# Side-chain replacements in a nanobody against glutamate 5-kinase

This site on glutamate 5-kinase, from a bacterium of the Terrabacteria group, poses a mixed chemical problem. It is rich in glutamates, whose charged side chains are costly to remove from water, yet it also offers nonpolar residues and exposed backbone. A binder must cover the former without leaving polar groups unpaired, while fitting closely against the latter.

Target sequence: MGTRFFSRDQGLGAFKLWLLHGKPVSGRVYVDEGAARAVCCNASLLPVGITGVEGSFSAGDAVSVCDQEGRELARGIVDYSSEELEAVKGLRSQEAAEVLPHTSPDAIHRDYLVLVE

Starting nanobody: EVQLVESGGGVVQPGGSLRLSCAASGFAVSKAVMYWYRQAAGIERELIASIFSTGDPAYVDSVKGRFTISRDNSENTMYLQMNSLRAEDTGLYYCAALLLSSGRRPSGRRKYWGQGTLVTVSS

Folding the sequences together gives this model.
Amino acid sequence: MGTRFFSRDQGLGAFKLWLLHGKPVSGRVYVDEGAARAVCCNASLLPVGITGVEGSFSAGDAVSVCDQEGRELARGIVDYSSEELEAVKGLRSQEAAEVLPHTSPDAIHRDYLVLVE
Amino acid sequence: EVQLVESGGGVVQPGGSLRLSCAASGFAVSKAVMYWYRQAAGIERELIASIFSTGDPAYVDSVKGRFTISRDNSENTMYLQMNSLRAEDTGLYYCAALLLSSGRRPSGRRKYWGQGTLVTVSS
């Protein structure tokens, strides 16, 4: 289930608190400098910007989004399992379709991505 | 040295069945994502099925329900059981492997290909 239905103002705050403090993360996703900047500017995390994956998780799980130094930038709900992300990391969407029968445009949609600090 | 060797291709009538094998060496099939691709004449190679290290399979819609991907970890071999074959299934079938890597640092993609085995579906 991931996200409960809330009013606009209450829902965003409660979701952020739940993701940052209530839900344990199942793994880590490491991103390049461009993706780190994009995430900090309220953009979705795309597979092409992912450089590394740690942990074992399923689509719908919470993960930590980290820069290349290992600093946590954000947390988010992934659209891919850890193995699916390993297969598509660093690939653009056309290339991703060559290694997975079904793909999502986002690794983490911006609506399910919450900055730390 | 990583190698993938396909076998089991041949000529079969429409509606028939065929089982392809992909013998792997230089890595454990249980530690890779394994794939079947096919290439018809004049067309780009297309992914048709995959099997994850967990054993979970995935298929493109055109083969779903007719083809079954599987593996035997003790034989280090992947298989493709193809049933209800059609003329459009004719082509060169390749196995491929993506060796998994984990960690925070960028790593190269370690994808390897077999040479292919020919499947011809004709009456």

All structures and binding effects described here are computed predictions, not measurements. Residues are numbered sequentially along each chain, not by an antibody scheme.

Initially, the binder's Tyr35, Tyr37, Leu47 and Val60 meet the target stretch from Glu98 to Pro101. Its second binding loop, CDR2, meets target Glu83, while CDR3 reaches from that helix to target Val53 and Glu69. Each variant is made from, and compared with, the best design so far, called the parent.

## 1. Leu100 to Thr

Should the binder carry Leu100 to Thr, its affinity is predicted to fall. This CDR3 leucine rests against target Glu83. The shorter threonine may give up that packing with nothing here to compensate, although the variant has no reliable pose to confirm it.

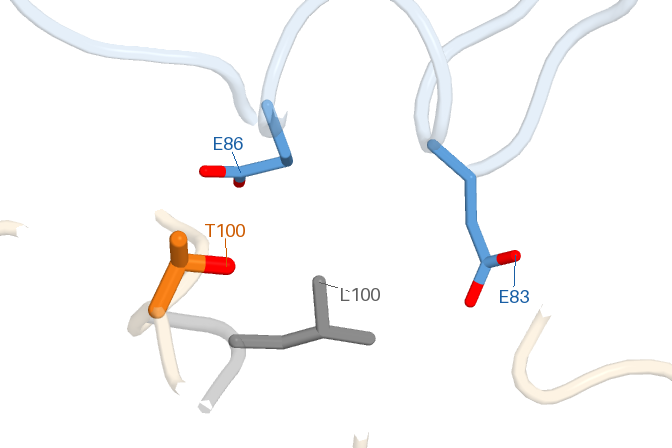
Leu100 to Thr on the parent's pose near target Glu83 and Glu86, with the old side chain gray, the new orange and target residues blue. In every panel, a dashed line is a polar contact in that particular model; the text counts only contacts that most of the models share.

## 2. Tyr35 to Arg and Ser101 to Tyr

Compared with the parent, the binder carrying Tyr35 to Arg and Ser101 to Tyr shows a loss of predicted affinity. Tyr35 in CDR1 lies against target Val99 and hydrogen-bonds to its backbone, whereas Ser101 in CDR3 only grazes target Glu86. Losing the aromatic contact is a plausible cause, but neither replacement is tested alone.

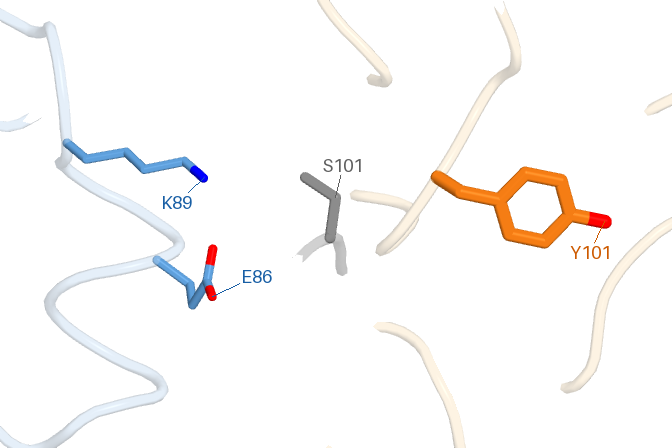
Ser101 to Tyr on the parent's pose, beside target Glu86 and Lys89.

## 3. Ser102 to Asn and Arg109 to Leu

Consider Ser102 to Asn with Arg109 to Leu, both in CDR3: modelled affinity is lowered. In the parent, Ser102 and Arg109 hydrogen-bond to the backbone of target Val53 and Ala87, respectively. Leucine's side chain cannot make such a bond, which may contribute.

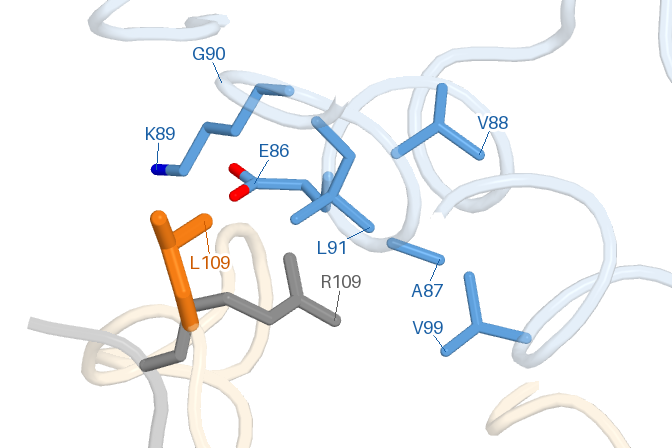
Arg109 to Leu on the parent's pose, near target Ala87 and Leu91.

## 4. Thr54 to Ser

The Thr54 to Ser replacement seems to do little to predicted binding, so the parent stays. In CDR2, threonine scarcely reaches target Glu83, while serine hydrogen-bonds to it through both backbone and side chain. These bonds may merely replace bonds to water.

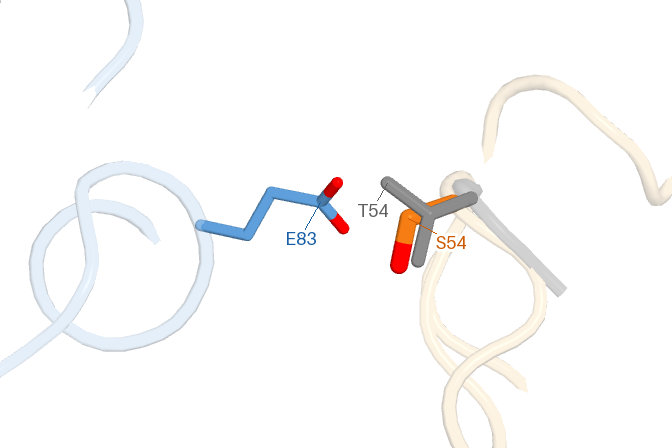
Thr54 to Ser beside target Glu83.

## 5. Pro106 to Asn and Arg109 to Tyr

Versus the parent, the variant with Pro106 to Asn and Arg109 to Tyr is predicted to bind worse. Pro106 sits against target Thr51, and Arg109 touches target Leu91 besides making its backbone bond. Removing proline may loosen CDR3, or tyrosine may fit poorly; no dependable pose distinguishes these possibilities.

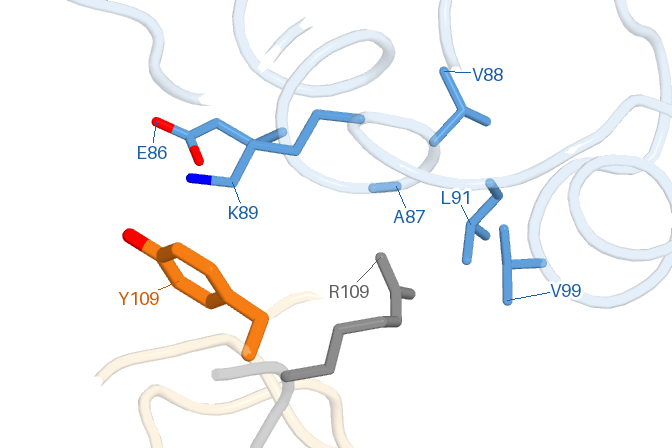
Arg109 to Tyr on the parent's pose, near target Ala87, Lys89 and Leu91.

## 6. Pro57 to Thr

Should the binder carry Pro57 to Thr, its affinity is expected to hold roughly steady. Neither residue keeps a contact with the target from this CDR2 position, which fits the neutral result. The replacement is not kept.

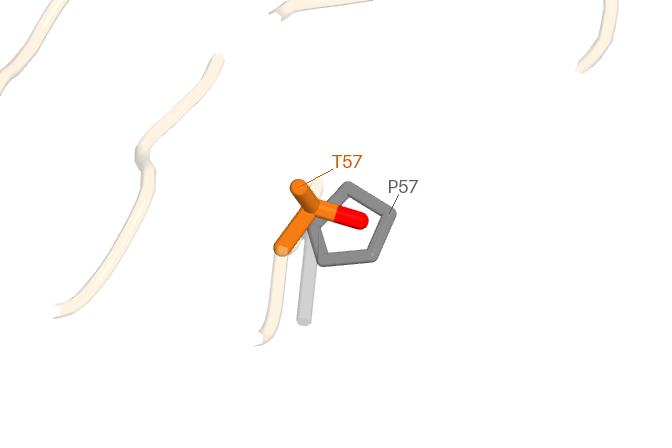
Pro57 to Thr, with no target residue near enough to draw.

## 7. Asp56 to Ser

In comparison to the parent, the binder carrying Asp56 to Ser loses computed affinity. Asp56 in CDR2 has no lasting target contact, and the variant cannot be placed reliably, so the contacts do not explain this result.

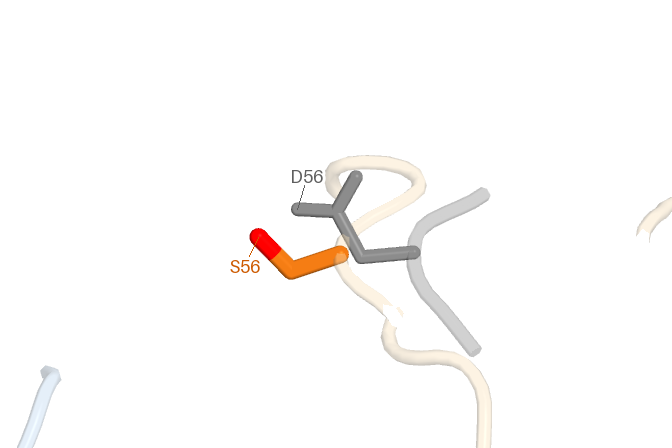
Asp56 to Ser, with no target residue within drawing distance.

## 8. Tyr59 to Glu and Pro106 to Gln

Consider Tyr59 to Glu with Pro106 to Gln. Relative to the parent, predicted affinity is lowered. Tyr59 in CDR2 lightly brushes target Pro101 and His102, and Pro106 contacts target Thr51. Added negative charge near an acidic site could be responsible, as could the loss of proline's rigid ring.

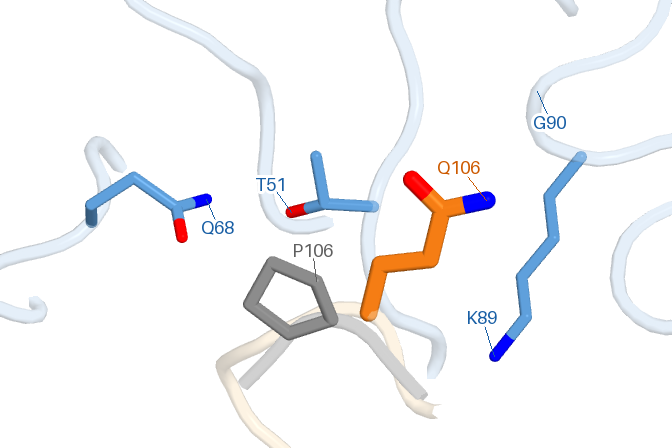
Pro106 to Gln near target Thr51, Gln68 and Lys89.

## 9. Arg104 to Pro

The Arg104 to Pro replacement seems to hurt modelled binding. This CDR3 arginine lies against target Tyr30 and hydrogen-bonds to the backbone of target Glu69. Proline lacks both the reach and the donor groups, so it probably forfeits these contacts. The starting design remains the parent.

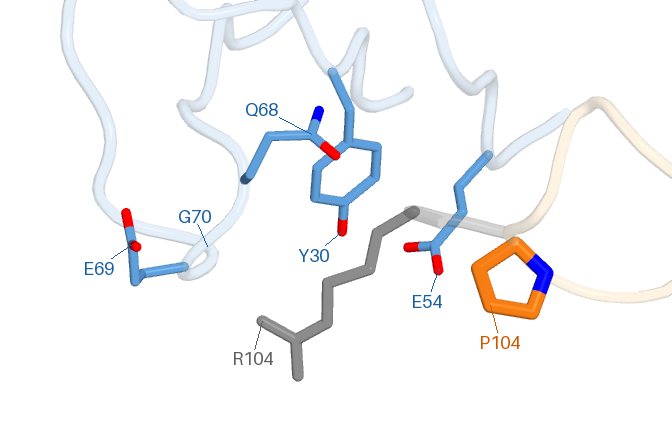
Arg104 to Pro on the parent's pose, near target Tyr30 and Glu69.

## 10. Ser53 to Lys and Leu100 to Thr

Versus the parent, the variant with Ser53 to Lys and Leu100 to Thr is predicted to bind better, and it becomes the parent. Lys53 in CDR2 keeps the backbone hydrogen bond to target Glu83 and trades serine's side-chain bond for packing. Binder Thr54 gains a backbone bond to the same glutamate, while Thr100 leaves it and only skims target Glu86.

Because Thr100 alone is unfavorable in variant 1, the gain points to lysine, alone or in combination with it. Its positive charge plausibly suits this acidic helix.

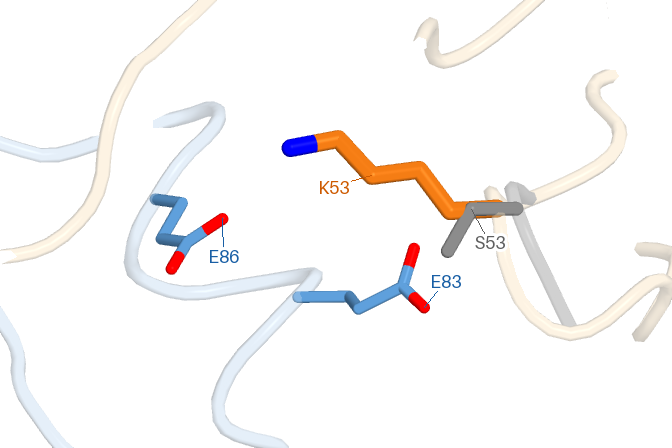
Ser53 to Lys beside target Glu83 and Glu86.

## 11. Ala58 to Gly and Arg105 to Tyr

Should the binder carry Ala58 to Gly and Arg105 to Tyr, its affinity is predicted to rise, and both are carried forward. Gly58 gives up most of alanine's contact with target Pro101. In CDR3, Tyr105 hydrogen-bonds to the backbone of target Gln68, where arginine has no steady partner. Binder Thr54 also adds a side-chain bond to target Glu83. The new bonds may outweigh the lost packing, but neither replacement can be credited alone.

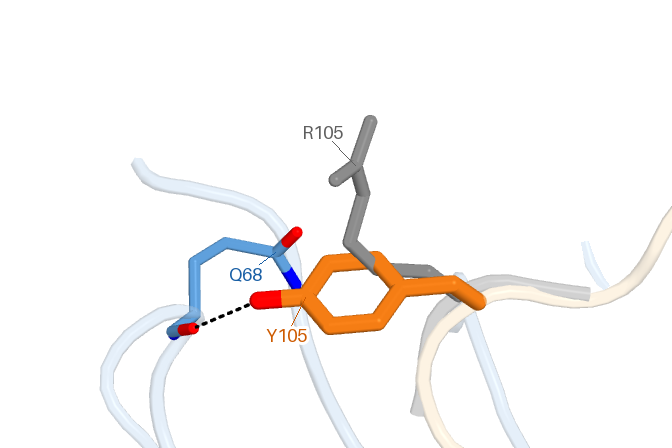
Arg105 to Tyr beside target Gln68.

## 12. Arg109 to Asn

Compared with the parent, the binder carrying Arg109 to Asn shows a gain in predicted affinity and is kept. Arginine's contacts with target Ala87 and Leu91 give way to hydrogen bonds with target Lys89 and the backbone of target Glu86. Binder Thr100 now packs against and bonds to that glutamate, although Thr54 loses its side-chain bond.

A compact, neutral amide may suit the neighborhood of a lysine better than arginine does. Leucine and tyrosine, each tried here within an unfavorable pair, lack that short polar group.

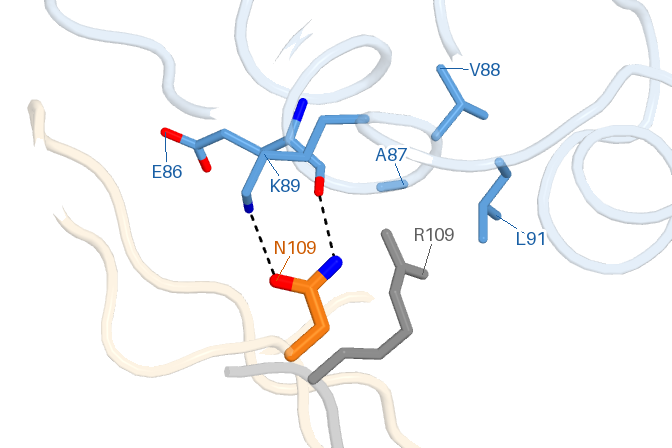
Arg109 to Asn near target Glu86, Ala87 and Lys89.

## 13. Thr54 to Ser and Leu98 to Tyr

Consider Thr54 to Ser with Leu98 to Tyr: computed affinity is sharply lowered. Thr54 bonds to target Glu83 through its backbone, as serine also can. Leu98 in CDR3 sits against target Ala87, where a larger ring may not fit. Tyrosine is the likelier cause, since Ser54 alone is neutral in an earlier parent.

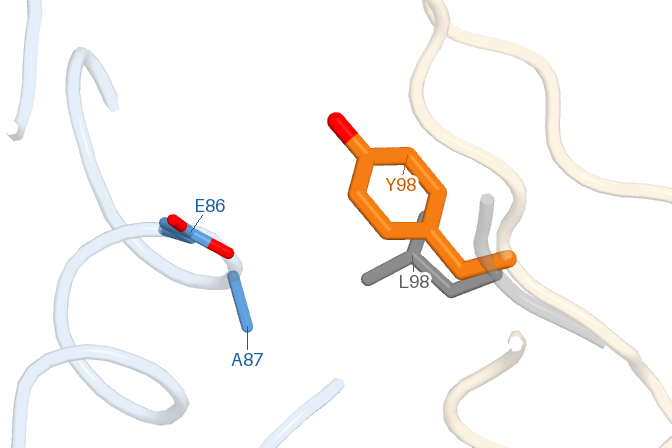
Leu98 to Tyr on the parent's pose, beside target Glu86 and Ala87.

## 14. Leu98 to Tyr and Arg104 to Phe

Pairing Leu98 to Tyr with Arg104 to Phe seems to hurt predicted binding greatly. In this parent, Arg104 packs against target Tyr30 and Glu69 and bonds to the backbone of target Gln68 and Glu69. Phenylalanine cannot supply those bonds, and tyrosine may again crowd target Ala87. Without a trustworthy pose, both explanations remain tentative.

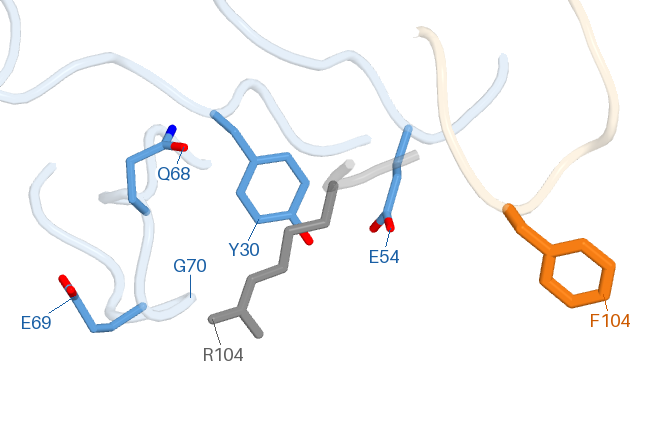
Arg104 to Phe on the parent's pose, near target Tyr30, Gln68 and Glu69.

## 15. Thr54 to Ser and Ser101 to Thr

Versus the parent, the variant with Thr54 to Ser and Ser101 to Thr is expected to bind better, and both replacements are kept. Ser54 adds a side-chain hydrogen bond to target Glu83, and Thr101 retains the backbone bond to target Lys89. Binder Thr100 and Ser102 gain packing against target Ala87 and Glu86, respectively, while binder Lys53 loses its packing and Thr100 its hydrogen bond.

Branched Thr101 may help settle CDR3. However, Ser54 is tested alone only in a different parent, so the credit stays with the pair.

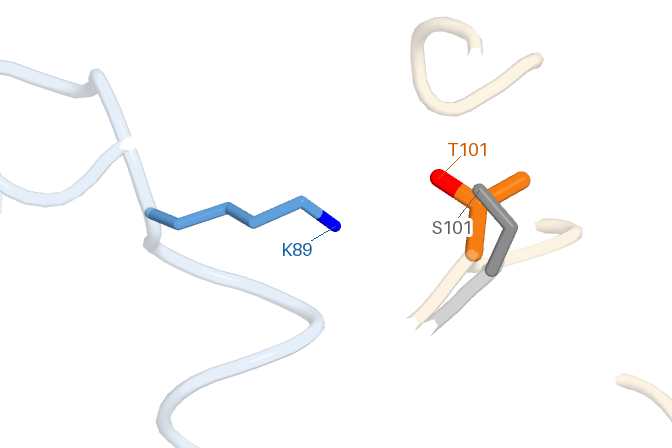
Ser101 to Thr beside target Lys89.

## 16. Phe52 to Lys and Gly58 to Glu

Should the binder carry Phe52 to Lys and Gly58 to Glu, its affinity is predicted to fall steeply. Phe52 spans target Glu83, Glu84 and Leu100, while Gly58 makes slight contact with target Pro101. The variant has no reliable pose, but the pair probably removes useful aromatic packing from CDR2 and puts charges beside nonpolar surface.

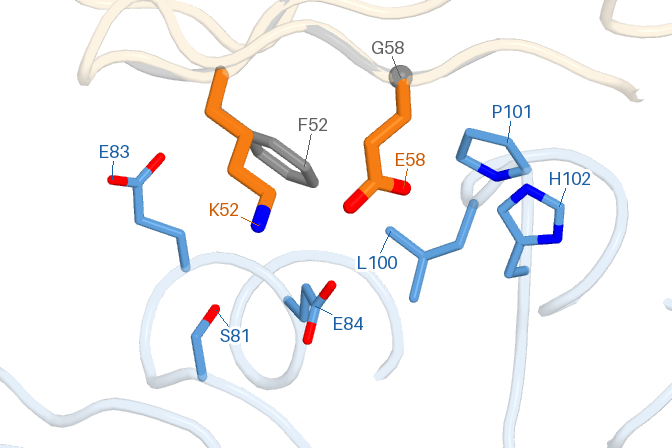
Phe52 to Lys and Gly58 to Glu on the parent's pose, near target Glu83, Glu84, Leu100 and Pro101.

## What the predictions favor

Variant 15 is the best design overall and is predicted to bind far better than the start. It carries Lys53, Ser54, Gly58, Thr100, Thr101, Tyr105 and Asn109.

Final sequence: EVQLVESGGGVVQPGGSLRLSCAASGFAVSKAVMYWYRQAAGIERELIASIFKSGDPGYVDSVKGRFTISRDNSENTMYLQMNSLRAEDTGLYYCAALLTTSGRYPSGNRKYWGQGTLVTVSS

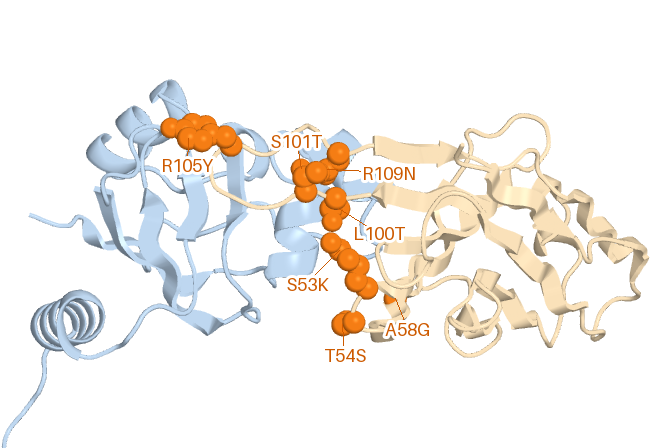
The final complex, with the target pale blue, the binder pale orange and side chains that differ from the start as orange spheres.

The predictions favor aromatic and aliphatic side chains against the target stretch from Glu98 to Pro101, supplied by binder Tyr35, Phe52 and the unvaried Tyr37, Leu47 and Val60. At the acidic helix, they favor a cation at binder position 53, whose lysine ends up in a salt bridge with target Glu86, along with a small hydroxyl at 54, leucine at 98 and a short amide at 109. Exposed target backbone is best met by hydrogen-bond partners: binder Gly103 at target Val53, and binder Arg104 and Tyr105 at the loop holding target Gln68 and Glu69.

Single replacements argue against proline at binder position 104, serine at 56, and threonine at 100 on its own. Paired replacements argue, less directly, against tyrosine at 98, removing Pro106, and charged residues at 35, 52, 58 or 59. Even on this acidic surface, positive charge appears useful only where it finds a partner without displacing aromatic packing.